# Mutations in a minibinder designed against BamD

The target was the bacterial outer membrane protein assembly factor BamD.

Target sequence: MKKSLISLAFLSSLWMISGCGQKMTEEQLYAQVLDYQGKQQWSELASTYENLVKSFPKSAKADEHLYNLGMVYANNTKEYQKAIDTWKRLLDKYPQSRLVINTKFMIGYCYANDMKVLDKAREAYQQFLAEYPNHELAPSVQWELDHLGQDISEIDLNLGEEQAKN

Starting binder sequence: DLDPALAQLYLRVTRGRPYASDDEASFEQFVARVAEAVSERQAREADDPAVRERLREVFRELNRFLAELRGIDLAQ

Structure prediction before any mutation:
């Protein structure tokens, strides 16, 4: 029966027509993220994350996409100001995100360690401690503030010592 | 509570990017990165089993914490 062959050809044509001129789904864009990440194509990875956030701003994952985009800018493309600006977009657009506190930490971290803009790093860390004094990261933020501008290799970490006190 | 200096060491070494797994191979990669970031004396100390256990505690807690925030499922 020729109906099966016509149906297969028709479905193939519909697939091609449906794909033309339509925006990719969030799942398709995220598949591109994984592909570019695996291939270490950092500029394409960053552009794909930008498309994800632009196309799906109300997604439950949109804050994660912005957070990760900032990480790509800071760690892979080394575009530190773009990383800061991206993380500030997260704070502005998704102020209720679970990532807000980590994002504020990363902004301070990037100023301190990547950009070496120590006055901005100090300001960011002091504000973090004022806003989140009981957060799990607060002791680490205080430690970073106390050692601001020092390379980690220059700091005595006491790796062989017990730190607990009764 | 985690040792704040070791927690910051984790954060500086990983730059806030958790490993996809908390298995032994991932921990060994973390320890190797620590050895590159610290002084030679500290790197030799990091080979001590007791020191490695302190590093493992920090690795386990922060890697899980950051992976959960990023939505990464850690392999068991």
């Amino acid at each position: 029966m020729k109906k099966s062959l016509i149906s297969l050809a028709f479905l193939s044509s519909l697939w091609m027509i449906s794909g033309c001129g339509q925006k990719m789904t969030e799942e398709q864009l995220y598949a591109q993220v994984l592909d570019y990440q695996g291939k270490q194509q950092w500029s394409e990875l960053a552009s794909t994350y930008e498309n994800l956030v632009k196309s799906f701003p109300k997604s439950a994952k949109a804050d994660e996409h912005l957070y990760n985009l900032g990480m790509v800018y800071a760690n892979n493309t080394k575009e530190y100001q773009k990383a800061i600006d991206t993380w500030k977009r997260l704070l502005d657009k998704y102020p209720q995100s679970r990532l807000v506190i980590n994002t504020k930490f990363m902004i301070g971290y990037c100023y301190a360690n990547d950009m070496k803009v120590l006055d901005k790093a100090r300001e960011a860390y002091q504000q973090f401690l004022a806003e989140y004094p009981n957060h799990e990261l607060a002791p680490s933020v205080q430690w970073e503030l106390d050692h601001l501008g020092q390379d980690i290799s220059e700091i005595d970490l006491n790796l062989g010592e017990e730190q607990a006190k009764n | 509570d985690l040792d704040p200096a070791l927690a910051q060491l984790y954060l500086r070494v990983t730059r806030g990017r958790p490993y996809a797994s908390d298995d032994e191979a991932s921990f060994e990669q973390f320890v190797a990165r620590v050895a590159e970031a610290v002084s030679e004396r500290q790197a030799r100390e990091a080979d001590d089993p007791a020191v490695r256990e302190r590093l493992r505690e920090v690795f386990r807690e922060l890697n899980r914490f950051l992976a959960e925030l990023r939505g990464i499922d850690l392999a068991q």

All structures and effects on binding were computational predictions, and none was measured.

## Trial 1. Leu2→Asn

Binder Leu2, in the N-terminal loop, only grazed BamD Glu136. Leu2→Asn was predicted to leave the binder about as potent as the starting design, which remained the reference (the best design so far). Asn2 made no stable contact, suggesting that this position contributed little.

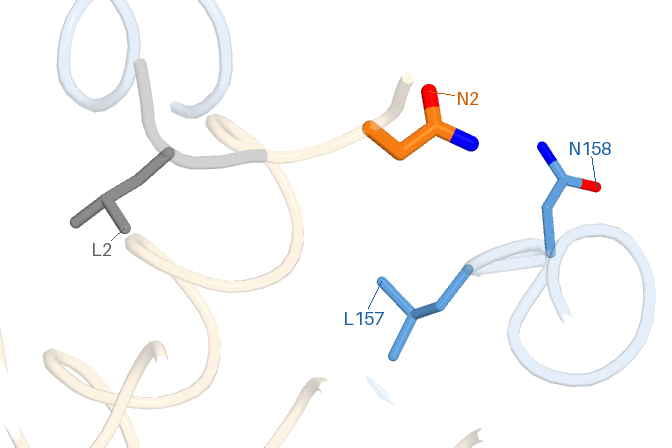
Leu2→Asn, with the old binder overlaid on the new pose, showing the old side chain in gray, the new one in orange and BamD Leu157 and Asn158 in blue. Only one of the repeated predictions is pictured each time, with dashes for its possible hydrogen bonds; the text follows the consensus of the predictions, so the two can differ.

## Trial 2. Leu2→Val

The same leucine, beside BamD Glu136, was shortened to valine. Predicted engagement was preserved, and the reference stood. Val2 also found no lasting partner, consistent with a peripheral site indifferent to polarity.

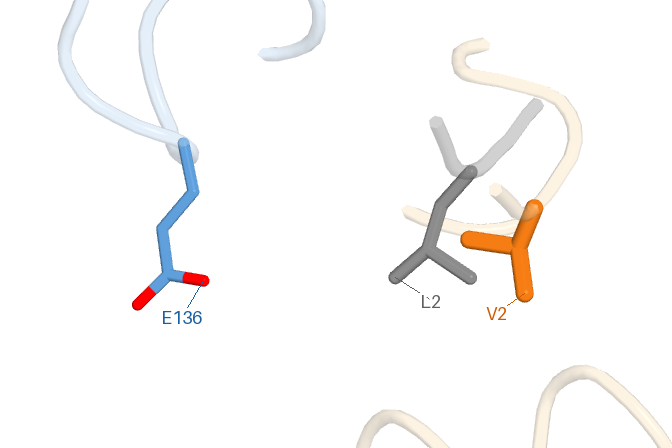
Leu2→Val with BamD Glu136.

## Trial 3. Gln8→Asn

Gln8, in binder helix 1, lay against BamD Trp143 and Glu144 and hydrogen-bonded to the latter. The computed outcome was a large gain, and the variant became the reference.

Asn8 kept the Trp143 contact but exchanged Glu144 for BamD Ser140, bonding to both its backbone and side chain. Binder Pro4 also reached Trp143. One methylene shorter, the amide may have seated the helix better in this sequence background.

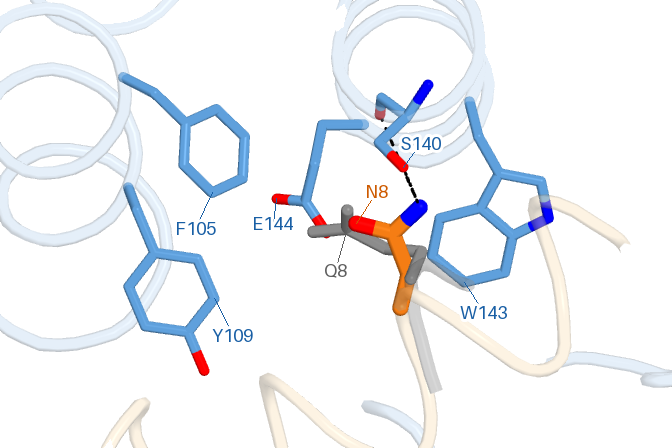
Gln8→Asn with BamD Ser140, Trp143 and Glu144.

## Trial 4. Gln42→Met + Val51→Asp

Gln42, in binder helix 3, hydrogen-bonded to the backbone of Ile155 and Leu157 in BamD's C-terminal tail. Val51, in helix 4, rested on BamD Leu159. The pair rendered the binder far less potent in the prediction and was discarded.

The complex could not be modelled reliably, so no new contacts could be assigned. Methionine lacks glutamine's hydrogen-bonding amide, and aspartate would put a charge beside a leucine. Either could have been responsible.

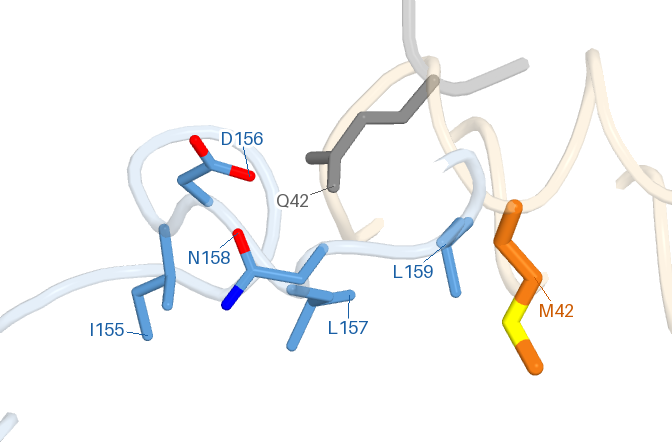
Gln42→Met, with the variant overlaid on the earlier pose, shown with BamD Ile155 through Leu159.

## Trial 5. Arg54→Tyr

Arg54, in binder helix 4, hydrogen-bonded to the backbone of BamD Asn158 and Leu159. With tyrosine there, modelled engagement was impaired, and arginine was retained. Tyr54 instead bonded to BamD Glu162 and lay against Glu162 and Gln163. Contacts farther along the tail apparently did not replace arginine's hold on the backbone.

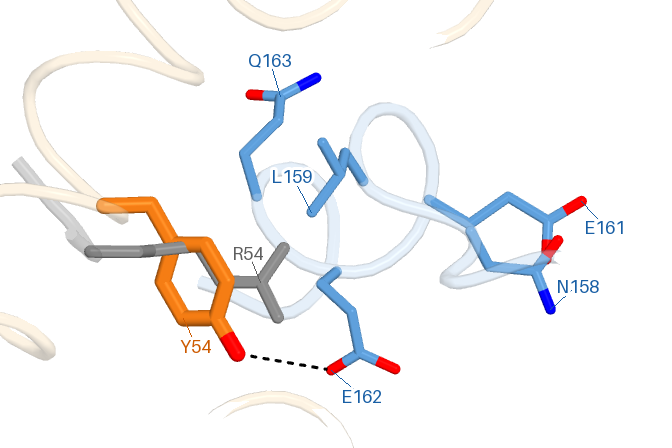
Arg54→Tyr with BamD Asn158, Leu159, Glu162 and Gln163.

## Trial 6. Leu9→Val + Val38→Trp

Leu9, in binder helix 1, packed against BamD Ile152 and Leu157, while binder loop residue Val38 skimmed BamD Ser153 and Leu157. The predicted outcome was a large loss, and neither mutation was kept.

Val9 no longer reached Ile152, and Trp38 spread across BamD Ile152, Leu157 and Leu159. Binder Gln42 lost its bond to the Leu157 backbone. The smaller valine may have left a gap, or the bulky indole may have displaced the tail.

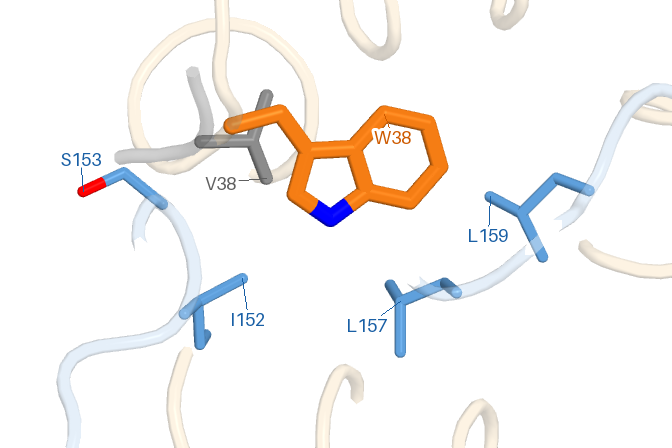
Val38→Trp with BamD Ile152, Ser153, Leu157 and Leu159.

## Trial 7. Leu11→Tyr + Ala37→Gly + Gln42→Asp

Binder Leu11, in helix 1, rested on BamD Phe105, and Ala37, in helix 2, brushed BamD Ile152 and Ser153. Binder Gln42 held the tail's backbone. Together the mutations were predicted to make the binder less potent, so the reference was unchanged.

Tyr11 added contacts with BamD Leu137 and Tyr109, Gly37 stayed marginal, and binder Asn8 switched from BamD Ser140 to Glu144. Asp42 bonded to the tail's backbone but sat near BamD Asp156. Repulsion between these acids was a plausible cost, as was glycine's tendency to loosen a helix.

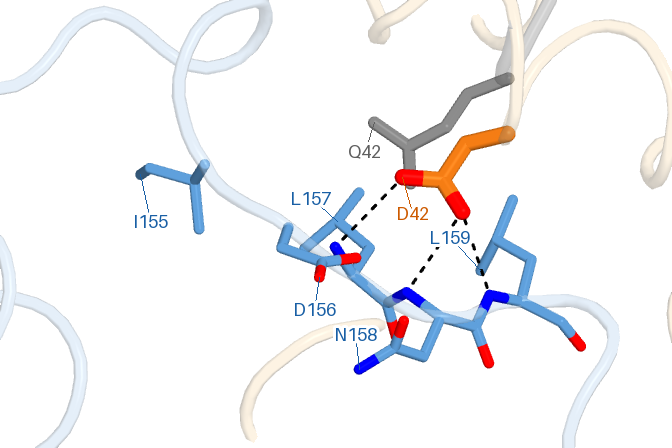
Gln42→Asp with BamD Ile155 through Leu159.

## Trial 8. Ala5→Val + Glu68→Tyr + Leu69→Thr

Ala5, in binder helix 1, contacted BamD Trp143. In binder helix 4, Glu68 grazed BamD Arg98, and Leu69 lay against BamD Leu99 and Asn102. Predicted engagement was impaired, and the set was dropped.

Val5 additionally reached BamD Leu157, Tyr68 had no stable partner, and Thr69 traded its packing for a backbone hydrogen bond to Arg98. Binder Asn8, Arg15 and Arg54 each lost hydrogen bonding, suggesting a broad shift that could not be assigned to one mutation.

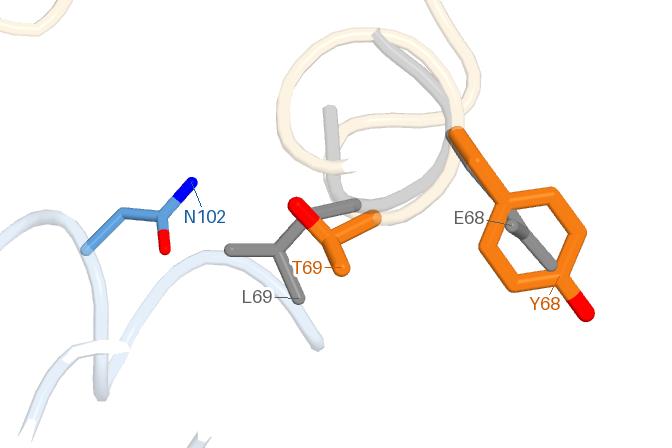
Glu68→Tyr + Leu69→Thr, with the old binder overlaid on the new pose, shown with BamD Asn102.

## Trial 9. Arg15→Gly + Ala20→Glu + Arg70→Gln

In the loop after binder helix 1, Arg15 bonded to BamD Asn75 and formed a salt bridge with BamD Asp114, while Ala20 had no consistent contact. Arg70, in binder helix 4, bonded to BamD Asn68. The computed outcome was a gain, and all three mutations entered the reference.

Gly15 retained the backbone bond to Asn75, and Glu20 lightly touched BamD Gln37. Gln70 packed against BamD Tyr67 and bonded to Asn68 through its own backbone. The salt bridge thus appeared dispensable. Glycine may have relaxed the loop, although no mutation was tested alone.

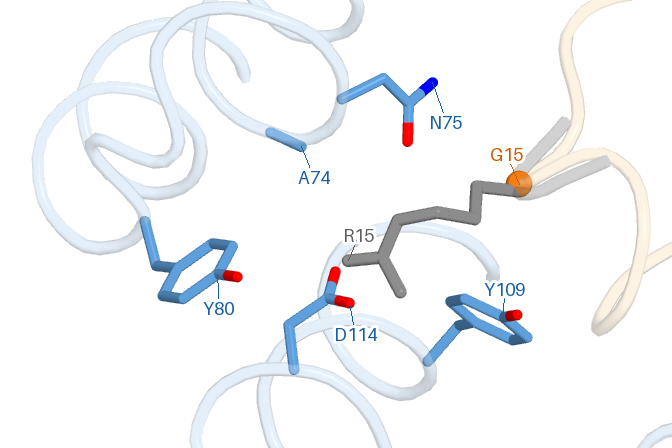
Arg15→Gly with BamD Asn75, Tyr109 and Asp114.

## Trial 10. Ala5→Pro + Ala46→Leu + Leu69→Ala

Binder Ala5 touched BamD Trp143, and Ala46, in helix 3, had no stable partner. Binder Leu69 contacted BamD Leu99 and Asn102, with its backbone bonded to BamD Arg98. The variant was predicted to be about as potent as the reference and was not adopted.

Pro5 stayed on Trp143, Leu46 just reached BamD Leu159, and Ala69 kept only the backbone bond. Leucine's packing at position 69 was probably not essential, unless the other mutations offset its loss.

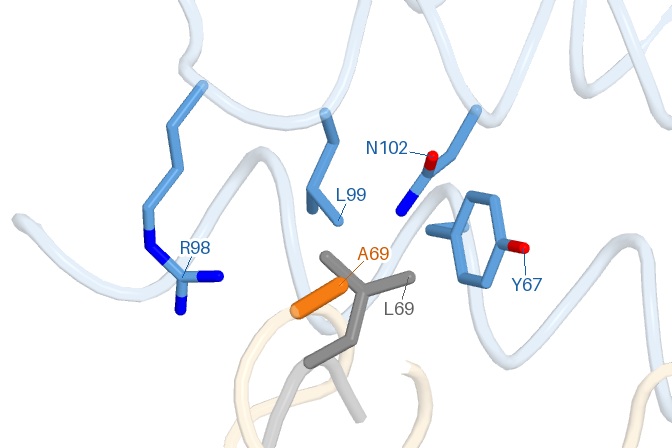
Leu69→Ala with BamD Tyr67, Arg98, Leu99 and Asn102.

## Trial 11. Glu45→Arg + Phe65→Tyr

Glu45, in binder helix 3, made glancing contact with BamD Leu159 and Gly160, as did Phe65, in helix 4, with BamD Asn102 and Glu136. Modelled engagement was enhanced, and both mutations were carried forward.

Arg45 lay along Leu159 and Gly160 and bonded to the Leu159 backbone, a bond that binder Arg54 lost. Tyr65 packed against Asn102 and hydrogen-bonded to it. Each mutation supplied a hydrogen-bond donor where contact had been faint, so either or both may have helped.

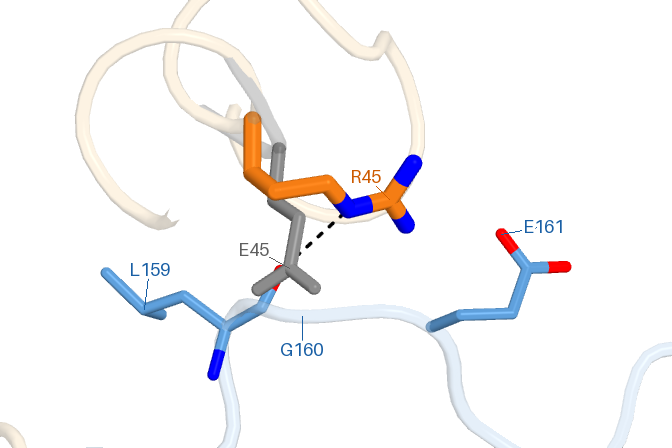
Glu45→Arg with BamD Leu159, Gly160 and Glu161.

## Trial 12. Asn8→Gln + Glu40→Pro + Leu66→Asn

Binder Asn8 contacted BamD Ser140, Trp143 and Glu144 and bonded to the Ser140 backbone. Binder Glu40 (helix 3) and Leu66 (helix 4) had no lasting target contact. The predicted outcome was a gain, and the variant became the reference.

The restored Gln8 bonded to the side chains of both Ser140 and Glu144, and binder Leu11 extended its packing to BamD Met106 and Tyr109. Pro40 and Asn66 stayed off the interface. Given trial 3, either the preferred amide length depended on the surrounding sequence, or the other mutations helped in ways the contacts did not explain.

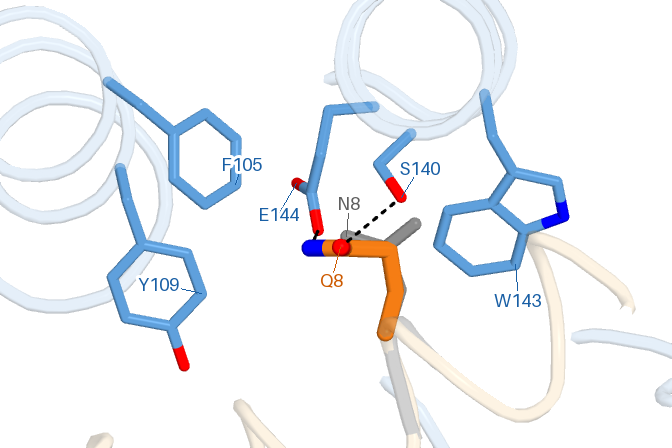
Asn8→Gln with BamD Ser140, Trp143 and Glu144.

## Trial 13. Val51→Phe

Binder Val51 rested on BamD Leu159. Val51→Phe was predicted to render the binder less potent and was not kept. Phe51 still touched Leu159, but binder Arg45 lost its packing there, and binder Gln42 and Arg54 lost bonds to the backbone of BamD Leu157 and Asn158, respectively. The ring probably crowded the tail away from these partners.

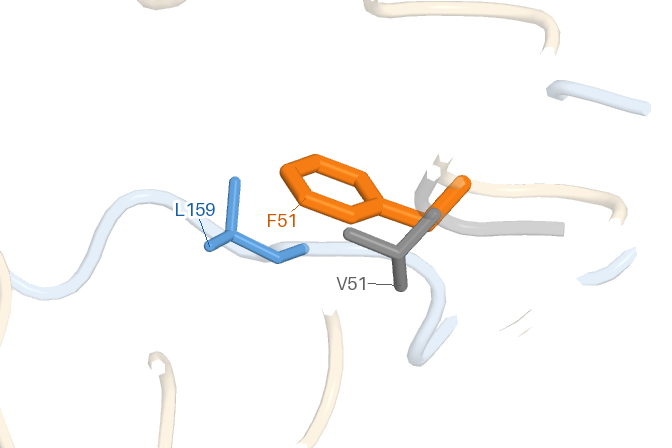
Val51→Phe with BamD Leu159.

## Trial 14. Arg41→Ala + Arg45→Gln

In binder helix 3, Arg41 formed a salt bridge with BamD Glu161, and Arg45 held BamD Leu159 and Gly160. Predicted engagement was preserved, and the reference stood.

Ala41 lost the salt bridge, and Gln45 kept only the packing against Leu159. Binder Arg54 gained bonds to the backbone of Leu159 and Glu161, which may have compensated.

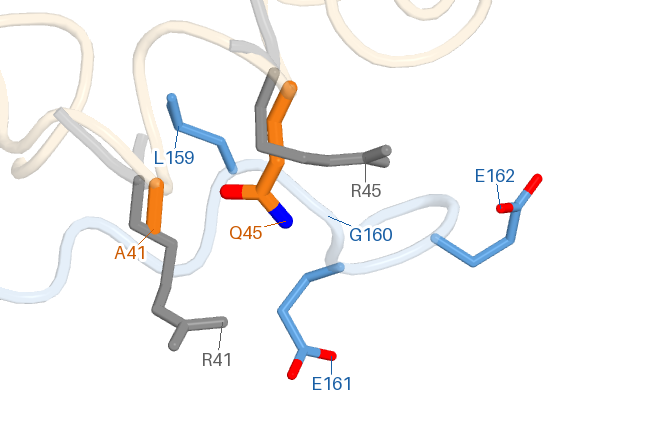
Arg41→Ala + Arg45→Gln with BamD Leu159 through Glu162.

## Trial 15. Leu6→Ile + Arg44→Gln

Leu6, in binder helix 1, brushed BamD Leu157 and Leu159, while Arg44, in binder helix 3, had no stable target partner. The computed outcome was a large loss, and the pair was rejected.

Ile6 packed against Leu159, and Gln44 remained unengaged. Although binder Arg12 and Arg17 gained contacts, binder Gln8 lost BamD Ser140, and binder Leu11 lost BamD Met106. The β-branched isoleucine may have shifted helix 1, but the contacts did not fully explain the size of the effect.

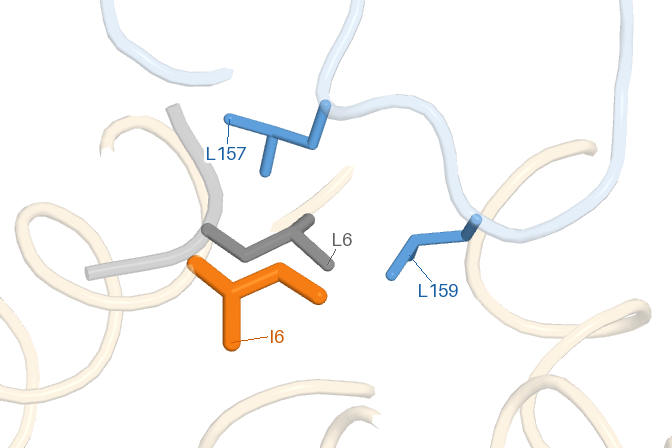
Leu6→Ile with BamD Leu157 and Leu159.

## Final design

The trial 12 variant was the best overall, with a confidently modelled interface and far better predicted binding than the start. Its net mutations were Arg15→Gly + Ala20→Glu + Glu40→Pro + Glu45→Arg + Phe65→Tyr + Leu66→Asn + Arg70→Gln.

Final binder sequence: DLDPALAQLYLRVTGGRPYESDDEASFEQFVARVAEAVSPRQARRADDPAVRERLREVFRELNRYNAELQGIDLAQ

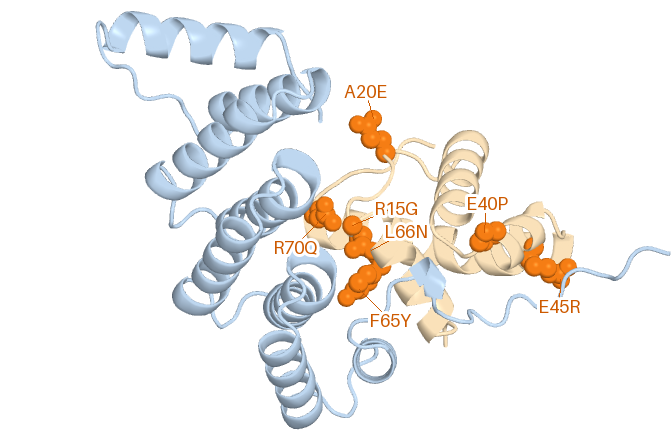
The final complex, with BamD in pale blue, the binder in pale orange and side chains that differ from the start as orange spheres.

## What the predictions favored

The predictions favored a binder whose helix 1 carried small residues at positions 4 and 5 against BamD Trp143, an amide at 8 reaching BamD Ser140, and leucines at 9 and 11 against BamD Ile152 and Phe105, respectively. Binder Arg12, paired with BamD Glu144, was never varied. At the edges, favored designs had Gly15, Tyr65 and Gln70 hydrogen-bonding to BamD asparagines.

Along the BamD tail, they favored hydrogen-bond donors to its backbone (binder Gln42, Arg54 and, less critically, Arg45) and a compact nonpolar residue at 51. They disfavored aromatics at binder positions 51 and 54. On the weaker evidence of combined mutations, they also argued against acids at 42 or 51, methionine at 42, tryptophan at 38 and β-branched residues at 5, 6 or 9.